# Designing a minibinder against a bacterial acyl-CoA thioesterase

The target is an acyl-CoA thioesterase from an Actinomycetes bacterium.

Target sequence: MPRHQETFRVMWADTDASGRIYFAAIFRWVEAVETGLFRALGTDIFTTGQLPRVHVEADYRLPLRFDDQVELEMTVAKLGTSSLGFQWVGRRDDQVAFEGSHTIVFIGEDGVSAPIPSRERGLLDPAA

Starting binder sequence: SLEDDEDYIKVTFKDENGNELTAIHSPKGIRVRLDFKNFYDYGLALSSLFKKYKPFLRLLRRR

All structures and all effects of mutations described here come from computational prediction, with nothing measured.

## 1. Leu34Phe

In which direction is Leu34Phe predicted to push binding?

Prediction: Sharply downward. Binder position 34 lies in the third strand, which pairs with a target strand through backbone hydrogen bonds. Like leucine, phenylalanine rests against the target's Phe27 and Val56 and keeps the backbone bonds to His55 and Val56. Its binder neighbours even gain contacts, so the contacts do not explain the loss. The starting design remains the running best.

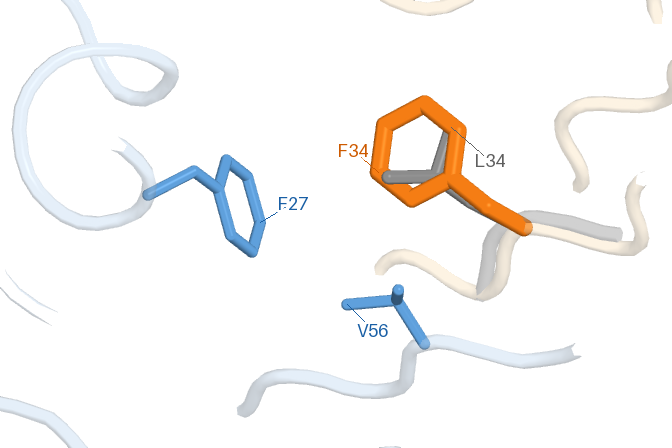
Leu34Phe beside the target's Phe27 and Val56, with the old side chain in gray, the new one in orange and target residues in blue. The close-ups each come from a single predicted structure, whose polar contacts are dashed; the description keeps to bonds found in a majority of the models.

## 2. Tyr42Leu

Would you expect Tyr42Leu to make this a better or a worse binder?

Prediction: A much worse binder. Tyr42, in the binder's helix, lies against the target's Glu31 and Arg53. Leucine keeps only the Arg53 contact. A shorter, wholly nonpolar side chain probably suits this charged patch less well than a ring with a polar tip. The mutation is dropped.

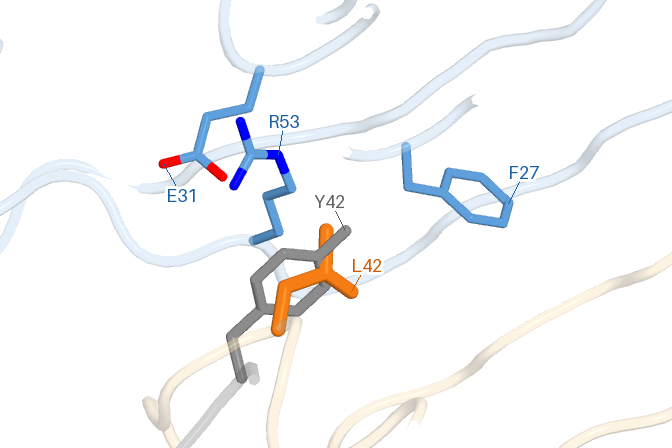
Tyr42Leu with the target's Phe27, Glu31 and Arg53.

## 3. Val32Leu, Arg33Val and Leu34Phe

Do Val32Leu, Arg33Val and Leu34Phe together improve the modelled fit with the target?

Prediction: Yes, binding improves. All three sit in the pairing strand. Leu32 keeps valine's contact with the target's Tyr60 and also reaches Phe23. Val33 gives up arginine's salt bridge to the target's Glu57 and its contact with His55, and simply rests against Glu57. Phe34 has the same partners as leucine.

Fuller hydrophobic packing and valine's preference for strands may both help, but no single mutation can be credited. Leu34Phe fares badly alone, so its effect seems to depend on its neighbours, or they outweigh it. This variant becomes the running best.

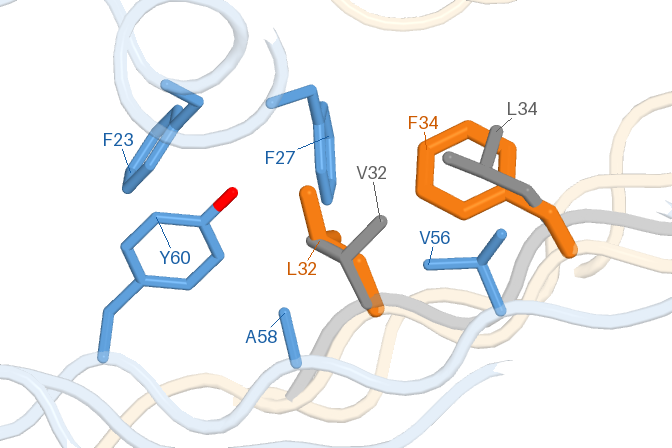
Leu34Phe and Val32Leu with the target's Phe23, Phe27, Val56, Ala58 and Tyr60.

## 4. Arg61Phe

Is the Arg61Phe variant predicted to strengthen or weaken binding?

Prediction: To weaken it greatly. The binder's Arg61, near the end of the helix, sits close to the like-charged Arg20 of the target. Phenylalanine removes that pairing and settles against the target's Phe23 and Tyr60, but binder residues Ile30 and Tyr53 lose their hold on Phe23. The new ring may displace packing that already serves the interface. Arg61 stays.

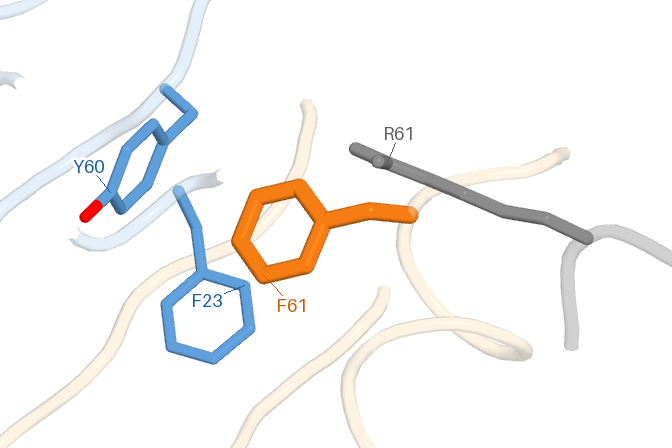
Arg61Phe with the target's Phe23 and Tyr60, the old binder laid onto the new pose.

## 5. Leu32Ala, Tyr40Phe and Tyr42Phe

Does the variant with Leu32Ala, Tyr40Phe and Tyr42Phe show enhanced predicted affinity over the running best?

Prediction: No, greatly diminished. Ala32 keeps its backbone bond to the target's Ala58 but no longer reaches Phe23 or Tyr60. Binder position 40, in a loop, makes no lasting target contact with either ring. Phe42 adds the target's Glu31 and Val56 to the Arg53 contact, while the binder's Phe50 loses the target's Phe27. The gap left at position 32 is a plausible cause, though it is not tested alone. None of the three is kept.

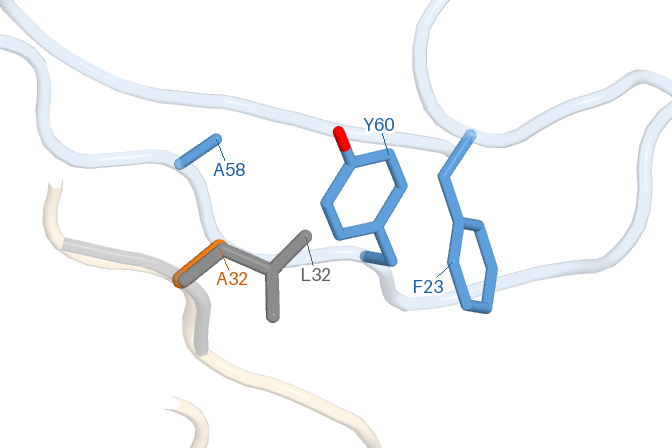
Leu32Ala with the target's Phe23, Ala58 and Tyr60.

## 6. Ile30Phe, Leu32Met and Tyr42Trp

Which way are Ile30Phe, Leu32Met and Tyr42Trp expected to move binding?

Prediction: Steeply downward. On the strand, Phe30 adds the target's Tyr60 to isoleucine's Phe23 contact, and Met32 keeps leucine's partners. Trp42 spreads from the target's Arg53 onto Phe27, Val56 and Glu31, hydrogen bonding to the last. However, the binder's Phe39 comes away from the target's Pro52 and Val54, and its Phe50 from Phe27. The added bulk may gain local contacts at the expense of the wider fit. The running best is unchanged.

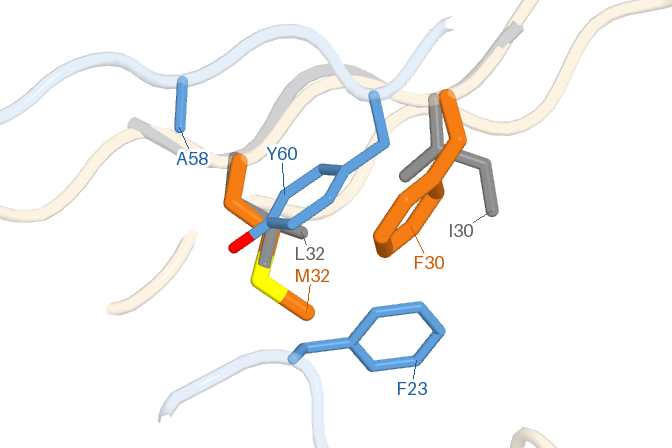
Leu32Met and Ile30Phe with the target's Phe23, Ala58 and Tyr60.

## 7. Tyr42Leu

With the mutations from variant 3 in place, should Tyr42Leu give a better or a worse binder?

Prediction: A worse binder. Here tyrosine and leucine both touch only the target's Arg53, but with leucine the binder's Phe50 loses the target's Phe27. Tyrosine may help seat the helix as a whole. Having fared better than leucine in two backgrounds, it stays.

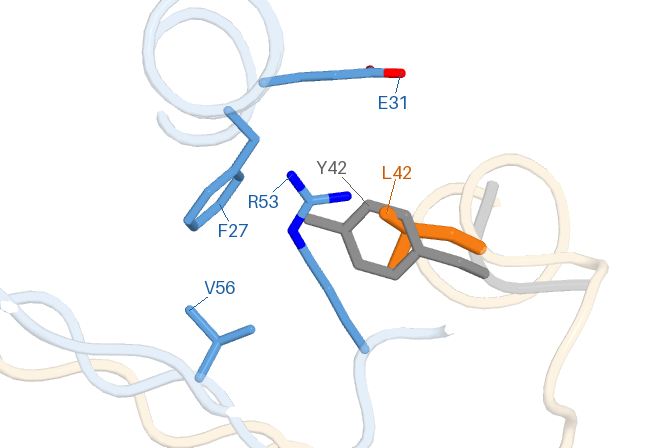
Tyr42Leu with the target's Phe27, Glu31, Arg53 and Val56.

## 8. Phe36Asn

Does Phe36Asn improve predicted complementarity at the interface?

Prediction: No, binding worsens. Phe36, on the binder's pairing strand, covers the target's Arg53, Val54 and Val56. Asparagine retains the Val54 contacts and hydrogen bonds to the backbone of Arg53, but leaves Val56. The binder's Phe34 also loses the target's Phe27 and its backbone bond to His55. One new polar bond apparently cannot replace the ring's nonpolar packing, and Phe36 is retained.

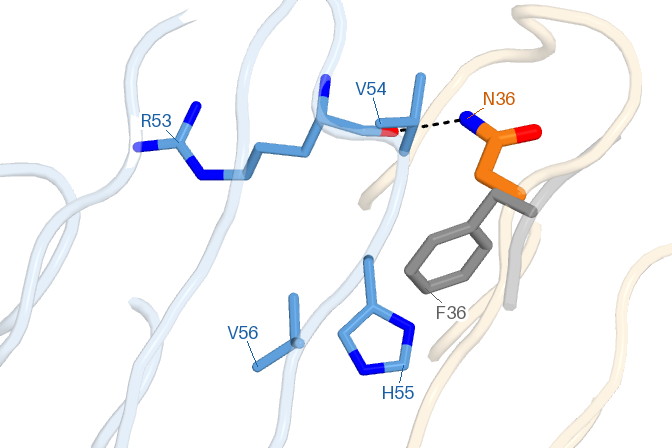
Phe36Asn with the target's Arg53, Val54, His55 and Val56.

## 9. Arg31Tyr

Is Arg31Tyr predicted to strengthen or weaken binding to the target?

Prediction: To weaken it severely. From the binder's strand, Arg31 lies against the target's Asp59 and forms a salt bridge with it. The tyrosine variant cannot be placed reliably on the target, so its contacts are unknown. Losing a positive charge opposite the target's acidic Glu57 and Asp59 is a reasonable explanation. The mutation is discarded.

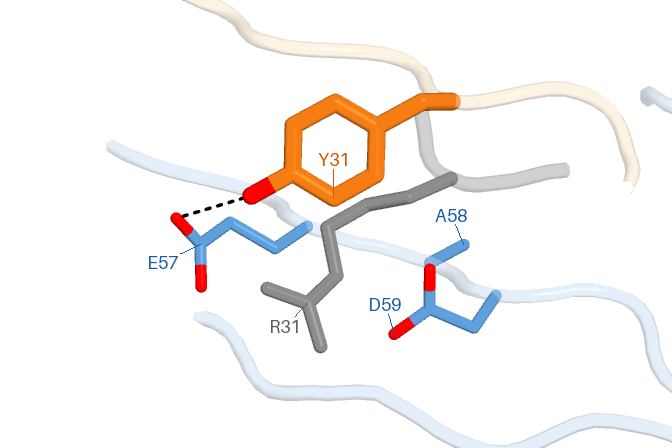
Arg31Tyr with the target's Glu57, Ala58 and Asp59.

## 10. Ile30Val

Does the Ile30Val variant show higher computed affinity than the running best?

Prediction: Yes, enhanced. Valine keeps isoleucine's contact with the target's Phe23 and its backbone bond to Tyr60, and now also nestles against Tyr60. Both side chains are β-branched and suit a strand, but the smaller one may let this end sit more snugly against the two rings. Val30 joins the running best.

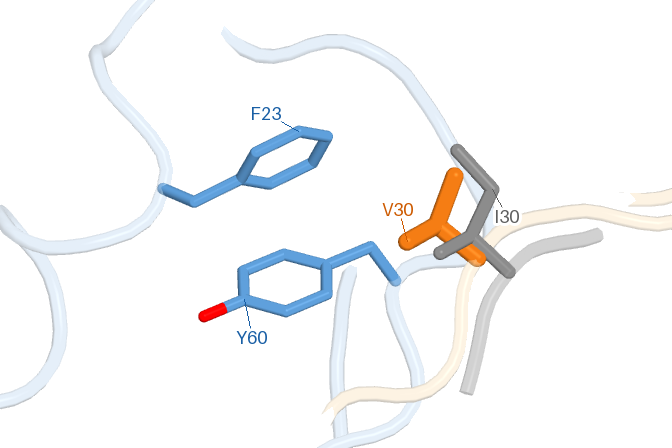
Ile30Val with the target's Phe23 and Tyr60.

## 11. Asp35Glu

In which direction does Asp35Glu push predicted binding?

Prediction: Nowhere; it stays about the same. Asp35, on the binder's strand, hydrogen bonds to the target's His55. Glutamate preserves the charge and the bond, and its longer chain also leans on the histidine, to no evident benefit. Asp35 is carried forward.

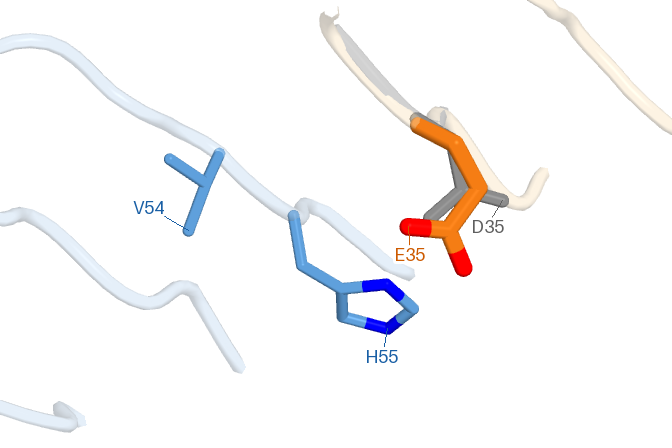
Asp35Glu with the target's Val54 and His55.

## 12. Ser47Ala, Phe50Leu and Tyr53Phe

Are Ser47Ala, Phe50Leu and Tyr53Phe expected to make a better or a worse binder?

Prediction: A far worse binder. All three lie in the binder's helix, where position 47 has no stable target contact before or after. Phe50 spans the target's Phe23, Ala24 and Phe27, whereas leucine touches only Ala24. Phe53 loses the contact that tyrosine makes with the target's Phe23. Thinner cover over these target rings probably matters, although the mutations cannot be judged separately. All are dropped.

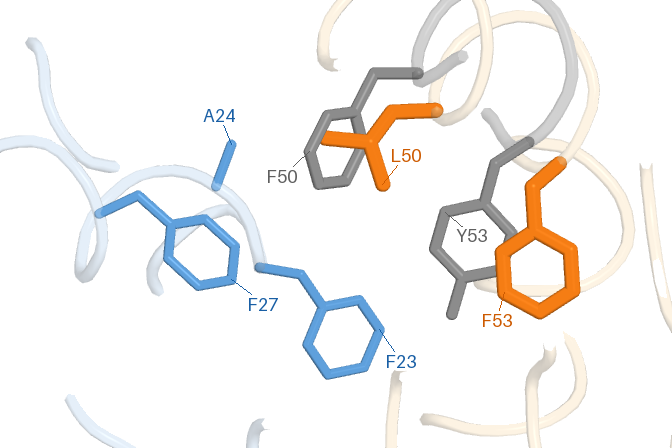
Phe50Leu and Tyr53Phe with the target's Phe23, Ala24 and Phe27.

## 13. Leu32Met, Val33Leu and Leu57Tyr

Do Leu32Met, Val33Leu and Leu57Tyr improve the computed match between the two surfaces?

Prediction: No, binding worsens greatly. Each keeps its target partners: Met32 touches Phe23 and Tyr60, Leu33 touches Glu57, and Tyr57, on the helix, touches Phe23. Elsewhere, the binder's Phe36 loses the target's Arg53 and Val56, and the binder's Arg31 comes near the target's like-charged Arg61. This suggests a less favorable seating of the strand, with no one mutation clearly responsible. The running best stands.

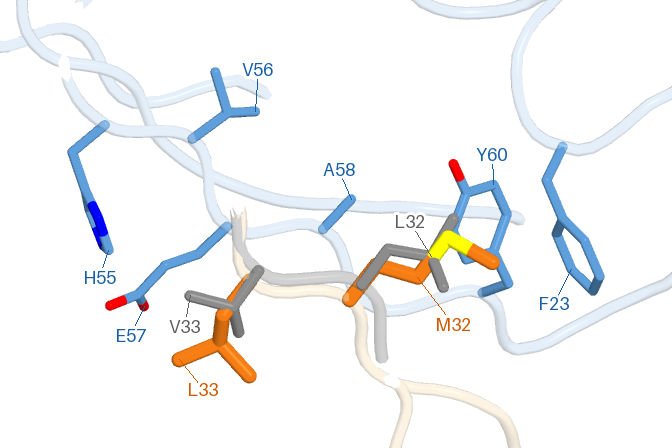
Leu32Met and Val33Leu with the target's Phe23, His55, Val56, Glu57, Ala58 and Tyr60.

## 14. Arg31Val, Leu32Ile and Leu46Phe

Is the variant with Arg31Val, Leu32Ile and Leu46Phe predicted to bind more strongly or more weakly?

Prediction: Much more weakly. It removes the salt bridge to the target's Asp59, reshapes the side chain lying on Phe23 and Tyr60, and enlarges a helix residue that only grazes Phe27. No trustworthy arrangement of the complex emerges. The same happens with Arg31Tyr, which makes the lost arginine a suspect without clearing the other two mutations. None is kept.

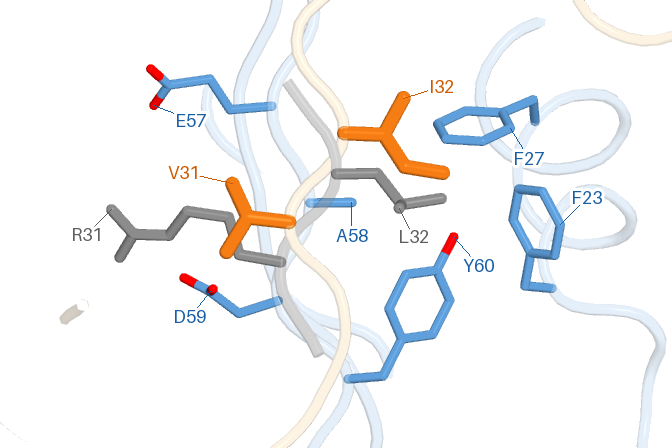
Leu32Ile and Arg31Val with the target's Phe23, Phe27, Glu57, Ala58, Asp59 and Tyr60.

## 15. Arg61Leu

Does Arg61Leu enhance predicted affinity over the running best?

Prediction: No, it is sharply diminished. In the current running best, the binder's Arg61 forms a salt bridge with Asp16 in a target loop. Leucine gives this up and moves onto the target's Phe23, while the binder's Val30 loses Phe23 and Tyr60 and its Phe50 loses Phe27. As with Arg61Phe, a nonpolar residue here seems to compete with position 30 for the same ring. Arg61 stays.

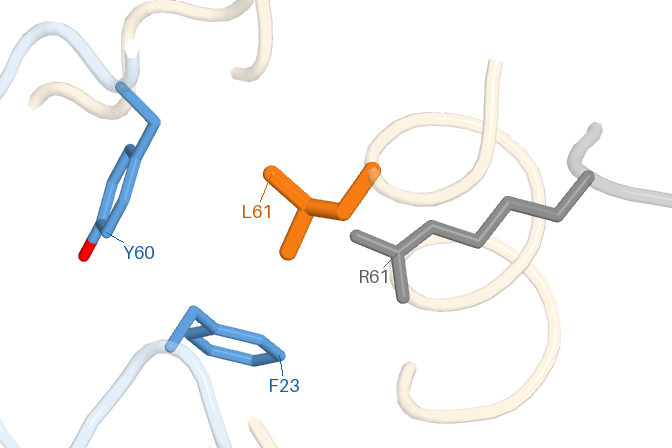
Arg61Leu with the target's Phe23 and Tyr60, the old binder laid onto the new pose.

## 16. Gly43Lys

Which way is Gly43Lys predicted to shift binding?

Prediction: Upward. Gly43, in the binder's helix, has no persistent contact with the target. Lysine reaches the target's Glu31 to form a salt bridge, and the binder's Tyr42 now hydrogen bonds to the same glutamate. These paired interactions probably account for the gain, and lysine also favors a helix more than glycine does. This variant becomes the running best.

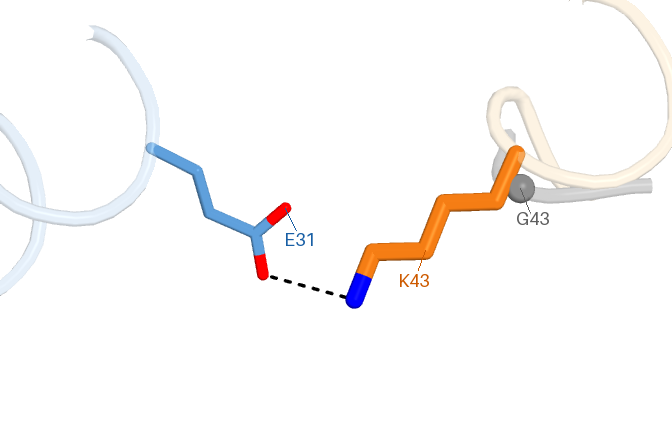
Gly43Lys with the target's Glu31.

## 17. Phe36Trp

Would you expect Phe36Trp to turn this into a better or a worse binder?

Prediction: A much worse binder. Tryptophan keeps the backbone bond to the target's Val54 and the packing on Val54 and Val56, but trades Arg53 for His55. Since the smaller, polar asparagine also loses ground, the site appears to suit phenylalanine's size and shape. Phe36 stays.

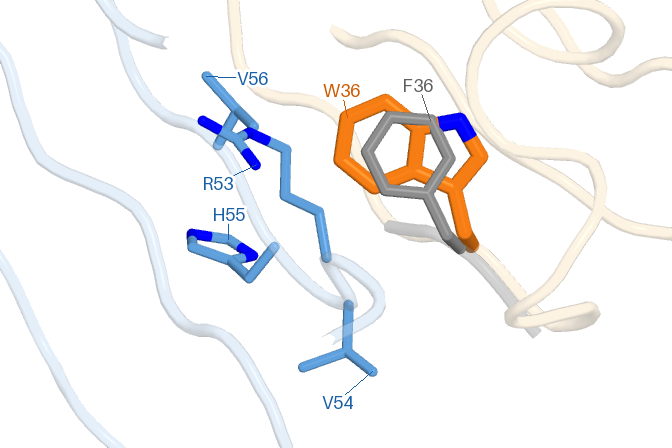
Phe36Trp with the target's Arg53, Val54, His55 and Val56.

## The overall best design

Variant 16 is the overall best, carrying Ile30Val, Val32Leu, Arg33Val, Leu34Phe and Gly43Lys. It is predicted to bind far better than the starting design, and its interface is modelled with confidence.

Final binder sequence: SLEDDEDYIKVTFKDENGNELTAIHSPKGVRLVFDFKNFYDYKLALSSLFKKYKPFLRLLRRR

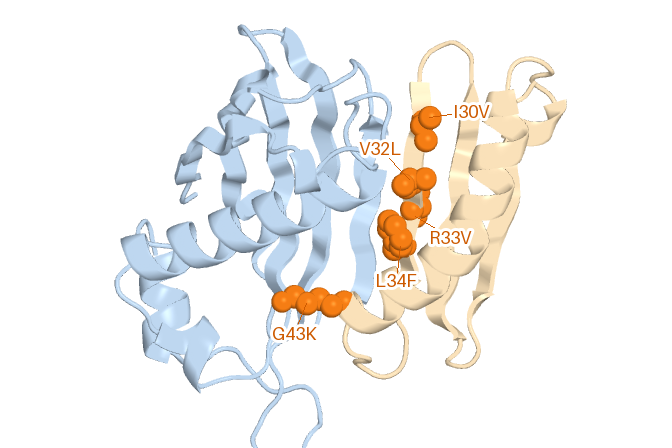
The whole final complex, with the target in pale blue, the binder in pale orange and the side chains that differ from the start as orange spheres.

## What this target wants from a binder

The predictions favor a binder strand, residues 30 to 36, paired backbone to backbone with the target's Val54 to Tyr60. Its nonpolar side chains need the right size: Val30 and Leu32 against the target's Phe23 and Tyr60, and Phe36 over Arg53, Val54 and Val56. Phe34, on the target's Phe27 and Val56, is supported only alongside Leu32 and Val33.

Binder residues Leu46, Phe50, Tyr53 and Leu57 cover the target helix bearing Phe23, Ala24 and Phe27. The binder's Phe39, never varied, covers the target's Pro52, Val54, Val105 and Ile107.

Around this core, the predictions favor positive charges facing the target's acids: Arg31 by Glu57 and Asp59, Lys43 with Tyr42 at Glu31, and Arg61 at Asp16. Either aspartate or glutamate at binder position 35 suits the target's His55.

They disfavor removing the binder's Arg31, placing nonpolar residues at 61, using leucine at 42, and swapping Phe36 for asparagine or tryptophan. Above all, they warn against bulk that wins new contacts while dislodging established ones.